# Reshaping a Helical Minibinder Against GrpE

The target is the protein GrpE from Archaea.

Target sequence: MDEDSDVVEEALAEEPVAEPEIEEVDPLVEALSRAESAEKEISYRDAEIQNVRKRLMAEKAIAIQFGGMGMARKMLTVLGDIDRALSVKEDEGLALIRSKMWSELSGDGVSKIMTAGEKFDPTKMEAITTLPPSEEYPSNSIIDELETGYLYKDRVLVPARVVVASDQ

Starting binder sequence: SRLERAIRALSPEERAALRARNLEYLRRMRRELRDSGGSQSPDERRYQIERIERLAEIIDRLAP

Co-folded model of the target and the binder:
Amino acid sequence: MDEDSDVVEEALAEEPVAEPEIEEVDPLVEALSRAESAEKEISYRDAEIQNVRKRLMAEKAIAIQFGGMGMARKMLTVLGDIDRALSVKEDEGLALIRSKMWSELSGDGVSKIMTAGEKFDPTKMEAITTLPPSEEYPSNSIIDELETGYLYKDRVLVPARVVVASDQ
Amino acid sequence: SRLERAIRALSPEERAALRARNLEYLRRMRRELRDSGGSQSPDERRYQIERIERLAEIIDRLAP
């Protein structure tokens, strides 16, 4: 007990000053350990920054690529109104405007969903109703297109509306 | 006219059954539009109205 107390008191008296294990660890080894930890932390945070940057660049690219979809959808409703007006009354001026409008939409990435000679595809078409299959129209074939569908680049903007041959 | 040819190929019994089925479907769509009138966006409402119109046209073509 007294020897342990003496050792403890001597160790306490010398711990702030002279414990060789503490001194050997503290000066240079501790500084190098802190530098190593800091380098690892910087490396980890750099990797996090690069991951965030990659994600943000991908999100930006998508936003730029598809940012026109909402406006294109609105313009297609106007195109439909023009087509209805042309079906009622011939109007060469309006037909030229319609042609120009389609050219601009097409140049921005709008295209028609093809239905003639195609099978029904529910990812880009909506079946309004079905009729029984026949020799001319096998099951799952498109009998008629009721409304044109549109893509914006590779995404469905407006589904085509069709009548499908089906046994339902 | 492709649709009209397909309809003419149906027997009278097939045509009448198809017409009755599509009339019931149209009634259901009209009820759903009425019941959802306050909760639909304008675009969703217009989309459903257009569907109803296209189906009604087909029902008329199925008439004898």

The structures and the verdicts on binding below were all computed, the verdicts coming from modelled complexes and how well their interfaces rated, and none was measured.

## 1. Mutant R8A, Y47R, E57R

The starting design was the first incumbent. Its Arg8 (helix 1) and Glu57 (helix 3) had no steady contact with the target. Tyr47, also on helix 3, hydrogen-bonded to the target's Glu126 and packed on its Arg161.

It seems that R8A, Y47R and E57R, when placed together in the incumbent, were predicted to be highly unfavorable to binding. The model found no settled pose, so there were no new contacts to read. One plausible factor is that Y47R gave up an aromatic ring and set a positive charge near the target's Arg161, but the three edits were not separated. The incumbent stayed.

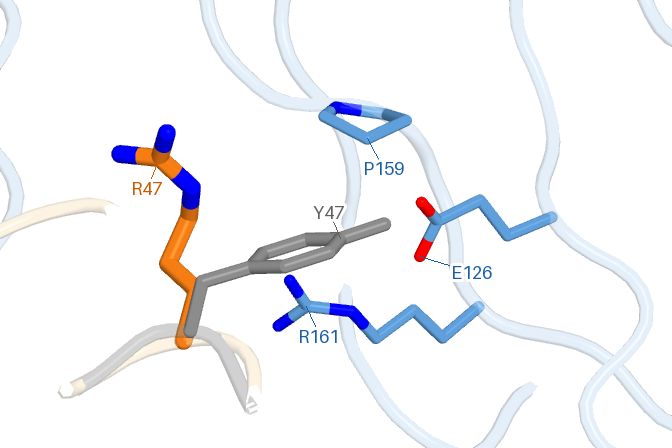
Y47R near the target's Glu126, Pro159 and Arg161, with the old side chain in gray, the new one in orange and the target's residues in blue. In every panel, a dashed line is a polar contact in that particular model; the text counts only contacts that most of the models share.

## 2. Mutant R46Y

Arg46, near the start of helix 3, only grazed the target's Thr77.

Against the incumbent, R46Y was predicted to leave the binder a much poorer binder. The modelled complex lost its defined arrangement, and the slight contact made by Arg46 does not explain so large a drop. The incumbent stayed.

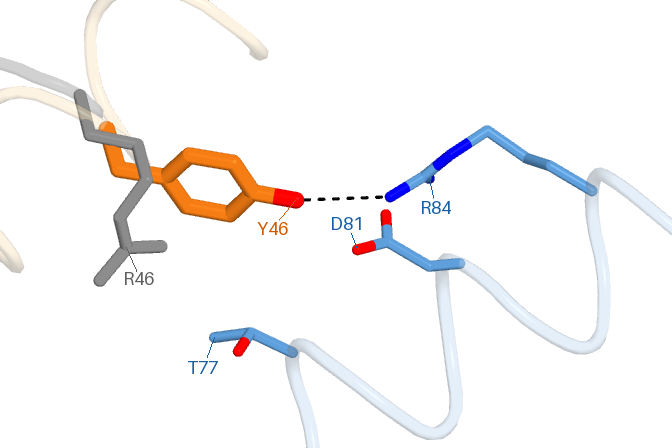
R46Y near the target's Thr77, Asp81 and Arg84.

## 3. Mutant L18T

Leu18, on helix 2, packed on Leu131 and Pro132 in a target loop.

Introducing L18T into the incumbent gave essentially no shift in predicted binding. Thr18 made only light contact with the target's Thr130, Leu131 and Pro132, and the binder's Arg54 stopped packing on Leu146. Threonine is smaller and more polar than leucine, which probably accounts for the thinner contact; the even result suggests that this packing mattered little. The incumbent stayed.

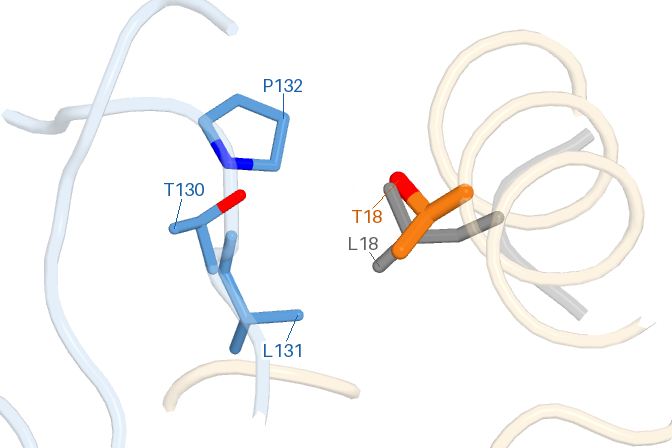
L18T near the target's Thr130, Leu131 and Pro132.

## 4. Mutant Y25W, R54V

Tyr25, on helix 2, lightly touched the target's Ile128. Arg54, on helix 3, packed on Ile128, Leu146 and Glu147 and formed a salt bridge with Glu147.

It seems that Y25W and R54V, when placed together in the incumbent, were unfavorable to predicted binding. Trp25 kept the same light touch on Ile128. Val54 still packed on Ile128 and Leu146 but lost Glu147. An uncharged valine cannot pair with that glutamate, which may have contributed, though the edits were not tested apart. The incumbent stayed.

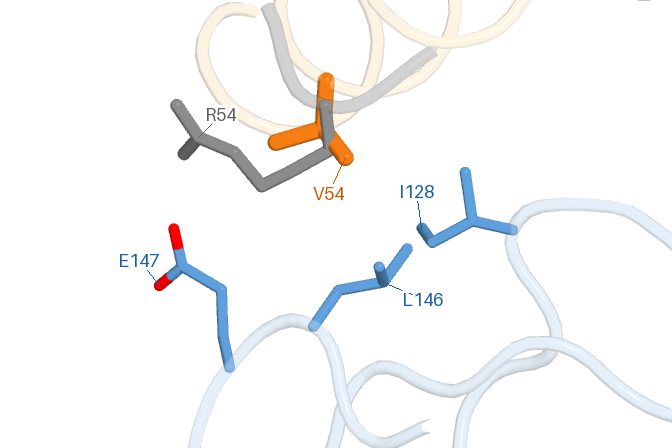
R54V near the target's Ile128, Leu146 and Glu147.

## 5. Mutant R51M

Arg51, on helix 3, packed on the target's Glu126 and formed a salt bridge with it.

Against the incumbent, R51M was predicted to leave the binder a poorer binder. Met51 packed on the target's Ile128 and Arg161 instead. With a single edit the comparison is clean: greasy contact apparently did not make up for the lost charge pair with Glu126. The incumbent stayed.

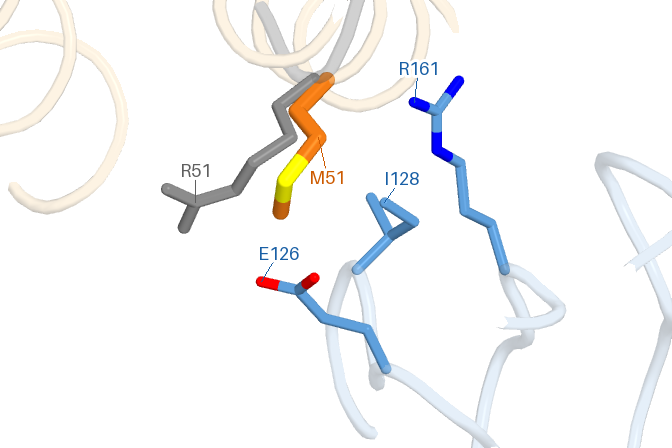
R51M near the target's Glu126, Ile128 and Arg161.

## 6. Mutant R2Y, Y47K

Arg2, at the start of helix 1, brushed the target's Tyr137 and Ile143. Tyr47 held its hydrogen bond to Glu126 and its packing on Arg161.

Introducing R2Y and Y47K into the incumbent gave a steep decline in predicted binding, with no reliable placement of the binder. As with Y47R, Y47K replaced an aromatic ring with a positive charge near the target's Arg161, a likely but unproven contributor. The incumbent stayed.

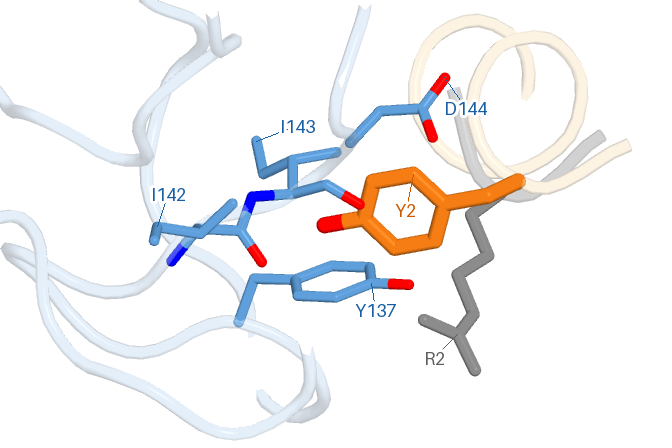
R2Y, laid onto the earlier design's pose, near the target's Tyr137, Ile142, Ile143 and Asp144.

## 7. Mutant L3F, L18Q, L55E

Leu3, on helix 1, packed on the target's Asp144 and Val163. Leu18 packed on Leu131 and Pro132, and Leu55, on helix 3, on Ile128.

It seems that L3F, L18Q and L55E, when placed together in the incumbent, were predicted to be highly unfavorable to binding. No dependable pose emerged. L55E would set a charged group against the greasy Ile128, a poor match that may have contributed, but the blame cannot be divided. The incumbent stayed.

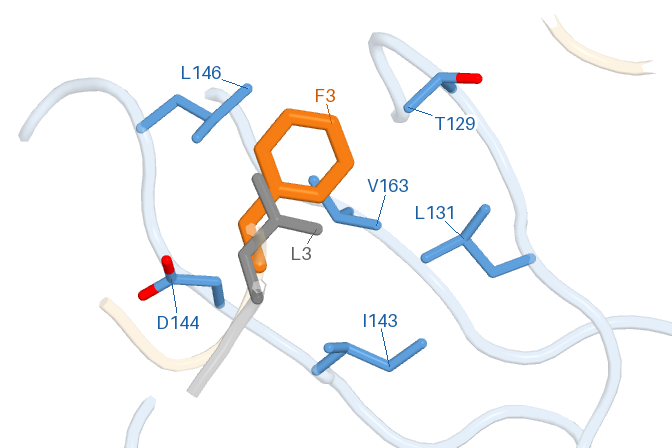
L3F near the target's Thr129, Leu131, Ile143, Asp144, Leu146 and Val163.

## 8. Mutant L3A, R21G

Leu3 packed on the target's Asp144 and Val163. Arg21, on helix 2, hydrogen-bonded to Thr129 and Thr130, including the backbone of Thr130.

Against the incumbent, L3A and R21G together were predicted to leave the binder a far poorer binder, without a trustworthy pose. Both edits cut away side chain: alanine offers less surface than leucine, and glycine has nothing with which to replace arginine's hydrogen bonds. Either loss could have mattered. The incumbent stayed.

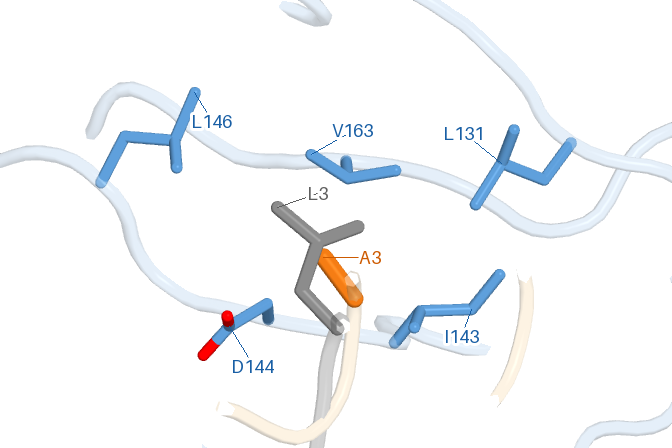
L3A near the target's Leu131, Ile143, Asp144, Leu146 and Val163.

## 9. Mutant L3F, E50A, R51Q

Leu3 packed on the target's Asp144 and Val163. On helix 3, Glu50 formed a salt bridge with Arg161, and Arg51 formed one with Glu126.

Introducing L3F, E50A and R51Q into the incumbent gave a sharp decline in predicted binding, and the complex could not be placed with confidence. E50A and R51Q each removed a charge that had been paired with the target, a reasonable suspect, although L3F changed at the same time. The incumbent stayed.

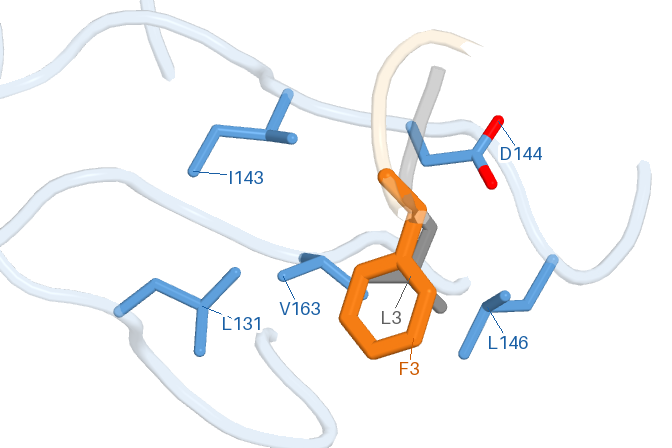
L3F near the target's Leu131, Ile143, Asp144, Leu146 and Val163.

## 10. Mutant R2Q, R51E

Arg2 brushed the target's Tyr137 and Ile143, while Arg51 packed on Glu126 and paired with its charge.

It seems that R2Q and R51E, when placed together in the incumbent, were predicted to be highly unfavorable to binding, and the modelled pose fell apart. R51E would turn an attraction to the target's Glu126 into a repulsion between like charges. That is the likelier culprit, but R2Q was not ruled out. The incumbent stayed.

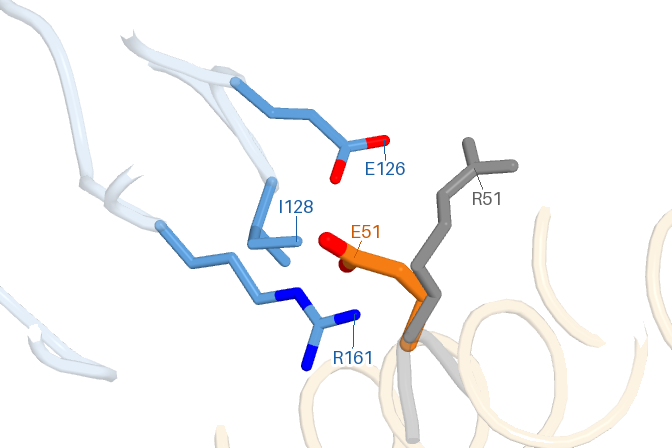
R51E, laid onto the earlier design's pose, near the target's Glu126, Ile128 and Arg161.

## 11. Mutant R2H, R51Q, L55W

Arg2 brushed the target's Tyr137 and Ile143, Arg51 formed the salt bridge with Glu126, and Leu55 packed on Ile128.

Against the incumbent, R2H, R51Q and L55W together were predicted to leave the binder a much poorer binder, again with no pose worth interpreting. R51Q removed the charge that had paired with Glu126, which may be part of the reason; the shares of the other two edits are unknown. The incumbent stayed.

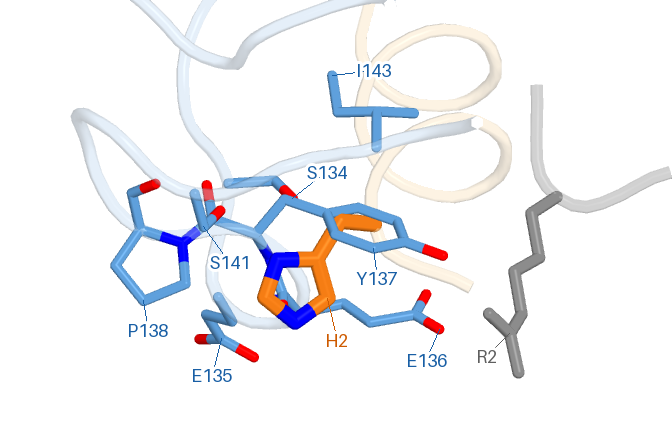
R2H, laid onto the earlier design's pose, near the target's Glu136, Tyr137 and Ile143.

## 12. Mutant L10I, R54Y, L55I

Leu10, in a binder loop, packed on the target's Pro132. Arg54 packed on Ile128, Leu146 and Glu147 and formed a salt bridge with Glu147, and Leu55 packed on Ile128.

Introducing L10I, R54Y and L55I into the incumbent gave no real shift in predicted binding. Ile10 kept Pro132, and Ile55 packed on Thr129 instead of Ile128. Tyr54 lost the salt bridge but hydrogen-bonded to Asp144 and packed on Ile128, Leu146 and Val163. Elsewhere, Leu3 lost its packing on Asp144 and Val163. Gains and losses may simply have offset each other. The incumbent stayed.

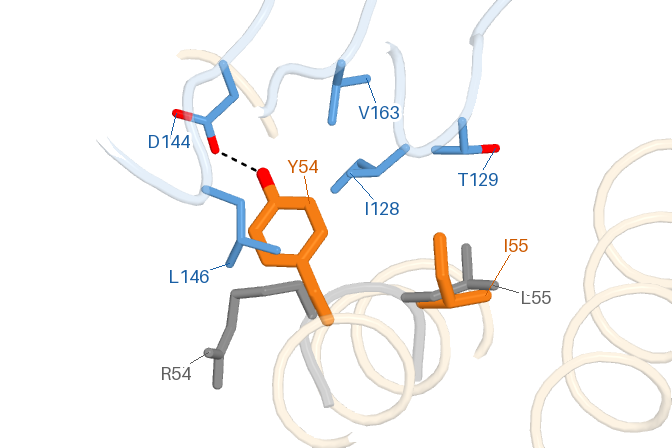
R54Y and L55I, with the old binder laid onto the new pose, near the target's Ile128, Thr129, Asp144, Leu146 and Val163.

## 13. Mutant L3F, R5M, R46G

Leu3 packed on the target's Asp144 and Val163. Arg5, also on helix 1, formed a salt bridge with Glu136, and Arg46 grazed Thr77.

It seems that L3F, R5M and R46G, when placed together in the incumbent, were predicted to be highly unfavorable to binding. No stable complex was modelled. Methionine carries no charge to pair with the target's Glu136, so R5M may have contributed, but the edits were not separated. The incumbent stayed.

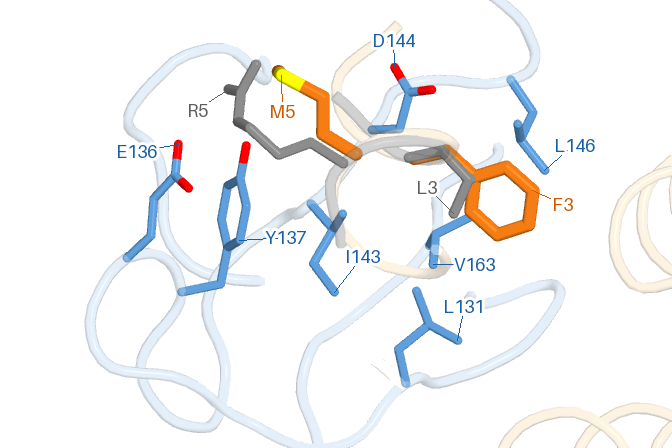
L3F and R5M near the target's Leu131, Glu136, Tyr137, Asp144 and Val163.

## 14. Mutant I58V

Ile58, on helix 3, packed on the target's Thr129 and Leu146.

Against the incumbent, I58V was predicted to leave the binder a better binder. Val58 packed on the same two residues, so the contacts do not explain the gain. Valine is slightly smaller than isoleucine and just as greasy, which at least fits the unchanged packing. I58V was carried forward in the new incumbent.

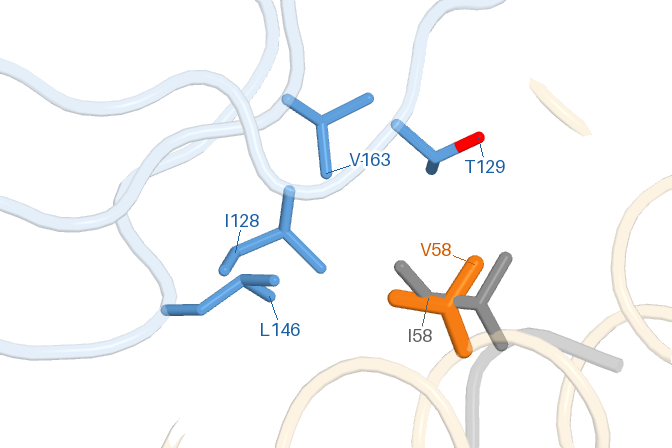
I58V near the target's Ile128, Thr129, Leu146 and Val163.

## 15. Mutant R46Y, Y47W

In the new incumbent, Arg46 packed on the target's Thr77. Tyr47 hydrogen-bonded to Glu126 and packed on Pro159 and Arg161.

Introducing R46Y and Y47W into the incumbent gave a decline in predicted binding. Yet Tyr46 kept Thr77 and added a hydrogen bond to its backbone, while Trp47 moved to Leu76, Thr77, Glu147 and Val158. Asp43 and Glu50 gained salt bridges with Arg73 and Arg84. Against this, Arg54 lost its salt bridge with Glu147 and Leu18 its packing on Pro132. Those losses may have outweighed the gains. The incumbent stayed.

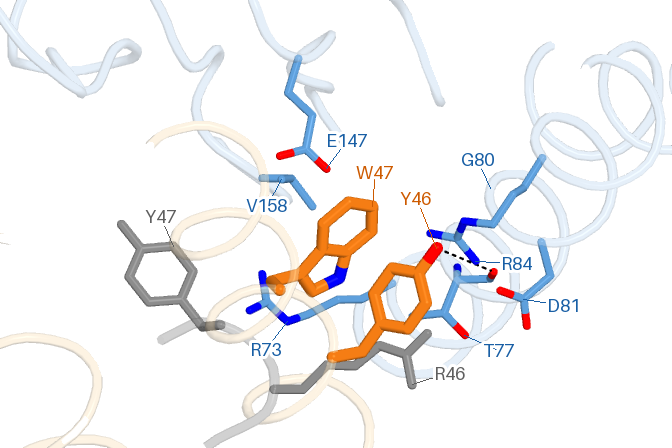
R46Y and Y47W near the target's Arg73, Thr77, Asp81, Arg84, Glu147 and Val158.

## 16. Mutant A6Q, R46Y

Ala6, on helix 1, packed on the target's Tyr137, and Arg46 packed on Thr77.

It seems that A6Q and R46Y, when placed together in the incumbent, were predicted to be highly unfavorable to binding. The model gave no firm pose, and the earlier contacts offer no clear reason for so large a loss. The incumbent stayed.

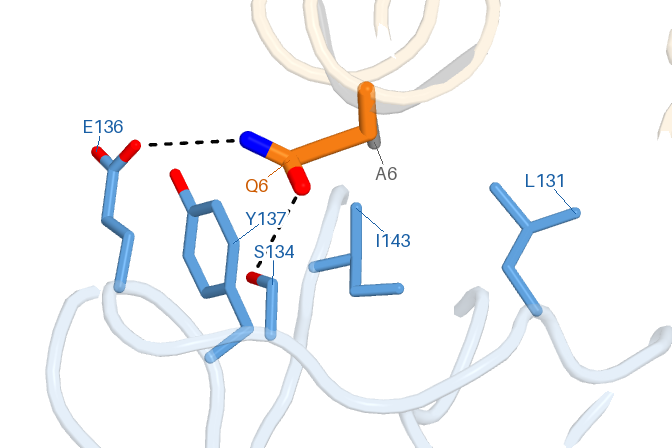
A6Q near the target's Leu131, Ser134, Glu136, Tyr137 and Ile143.

## 17. Mutant A6Q, N22D, Y47W

Ala6 packed on the target's Tyr137. Asn22, on helix 2, hydrogen-bonded to Thr129. Tyr47 hydrogen-bonded to Glu126 and packed on Pro159 and Arg161.

Against the incumbent, A6Q, N22D and Y47W together were predicted to leave the binder a better binder. Gln6 hydrogen-bonded to Ser134 and Glu136 and packed on Tyr137 and Ile143. Asp22 kept Thr129. Trp47 packed on Glu126 and Arg161, and its backbone hydrogen-bonded to Arg161. The longer, polar glutamine probably helped by reaching partners that alanine could not, but the gain belongs to the set. All three edits were carried forward alongside I58V.

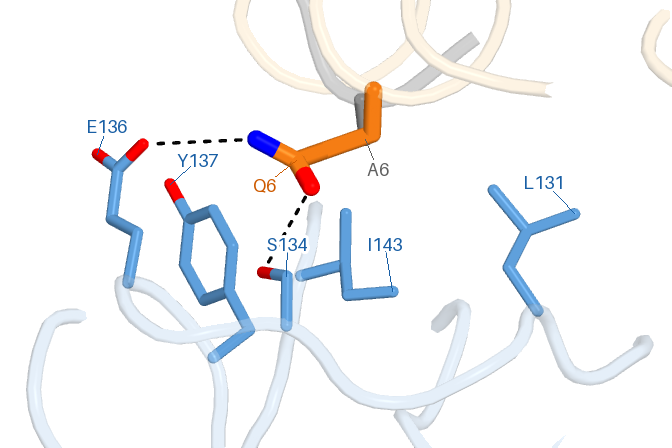
A6Q near the target's Leu131, Ser134, Glu136, Tyr137 and Ile143.

## 18. Mutant R46Y

Arg46 still packed on the target's Thr77.

Introducing R46Y into this incumbent gave no clear shift in predicted binding. Tyr46 packed on Thr77 and hydrogen-bonded to its backbone, and Asp43 gained a salt bridge with Arg73. Meanwhile, Arg2 lost its salt bridge with Asp144 and Glu50 its own with Arg161. These changes may have roughly cancelled out. The incumbent stayed.

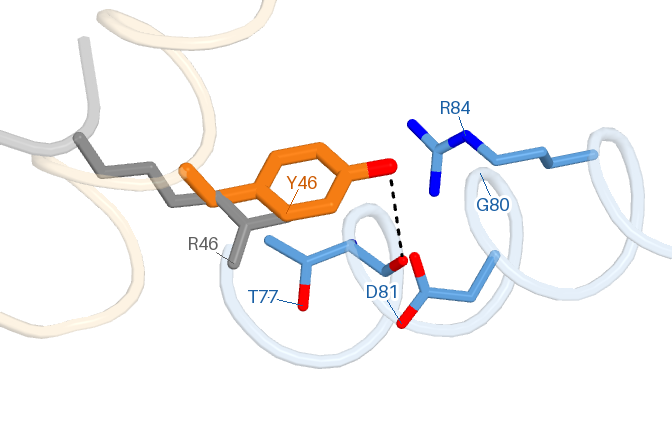
R46Y near the target's Thr77, Gly80, Asp81 and Arg84.

## 19. Mutant R46Y, E50R

Arg46 packed on the target's Thr77. Glu50 formed a salt bridge with Arg161 but also sat close to Glu147, a like charge.

It seems that R46Y and E50R, when placed together in the incumbent, were favorable to predicted binding. Tyr46 packed on Thr77 and hydrogen-bonded to its backbone and to Asp81. Arg50 packed on Glu147 and formed a salt bridge with it, though it now lay near Arg84. Since R46Y alone had made no clear difference in this same incumbent, the gain seems to depend on E50R, plausibly by turning a repulsion from Glu147 into an attraction. E50R was never tried alone. Both edits were carried forward.

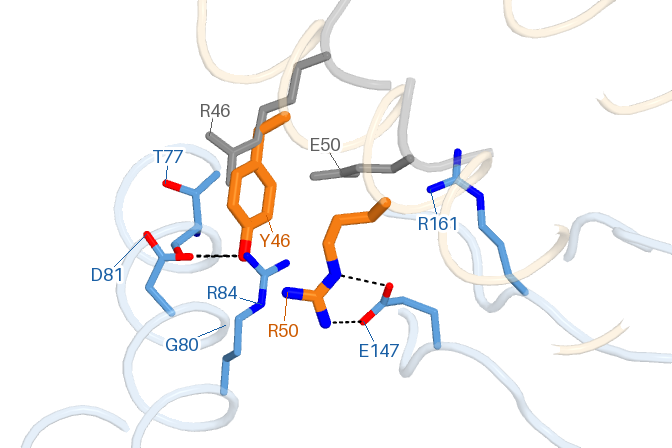
R46Y and E50R near the target's Thr77, Asp81, Arg84, Glu147 and Arg161.

## The final design

This last mutant was the best of the series, predicted to be a far better binder than the starting design. It carries A6Q, N22D, R46Y, Y47W, E50R and I58V.

Final binder sequence: SRLERQIRALSPEERAALRARDLEYLRRMRRELRDSGGSQSPDERYWQIRRIERLAEVIDRLAP

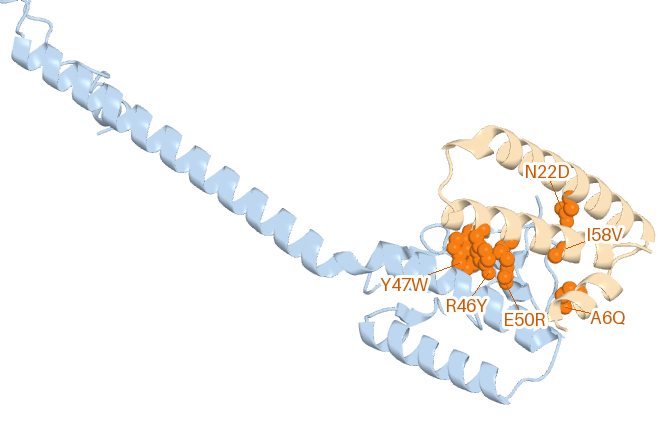
The whole final complex, with the target in pale blue, the binder in pale orange and the side chains that differ from the start as orange spheres.

## What this target wants from a binder

The predictions favor a binder that matches the target's charges along helix 3. Position 51 is the clearest case: arginine pairs with the target's Glu126, methionine alone was worse, and glutamine and glutamate appeared only in mutants that fared far worse. At position 50, arginine suits Glu147, at least with Tyr46 present. Arginine at 54 also pairs with Glu147, although tyrosine was tolerated there alongside other edits.

Position 47 favors an aromatic residue. Tyrosine and tryptophan both appeared in incumbents, while lysine and arginine occurred only in mutants that fared far worse. Tyrosine at 46 depends on its surroundings: its predicted effect ranged from harmful to neutral, and it was part of a gain only with E50R.

On helix 1, glutamine at position 6 can reach Ser134 and Glu136, but its benefit was never isolated. Leucine at 3 and arginine at 2 and 5 are best kept, since every replacement tried sat in a mutant that fared far worse, always with other edits. The same caution covers Arg21 on helix 2, which hydrogen-bonds to Thr129 and Thr130.

Against the greasy patch around Ile128 and Leu146, small or medium greasy side chains fit: valine at 58, and leucine or perhaps isoleucine at 55. Position 18 is more forgiving, as threonine cost little. Above all, the predictions advise against placing like charges together, stripping charge from Arg51, or assuming that an edit will behave the same way in a different incumbent.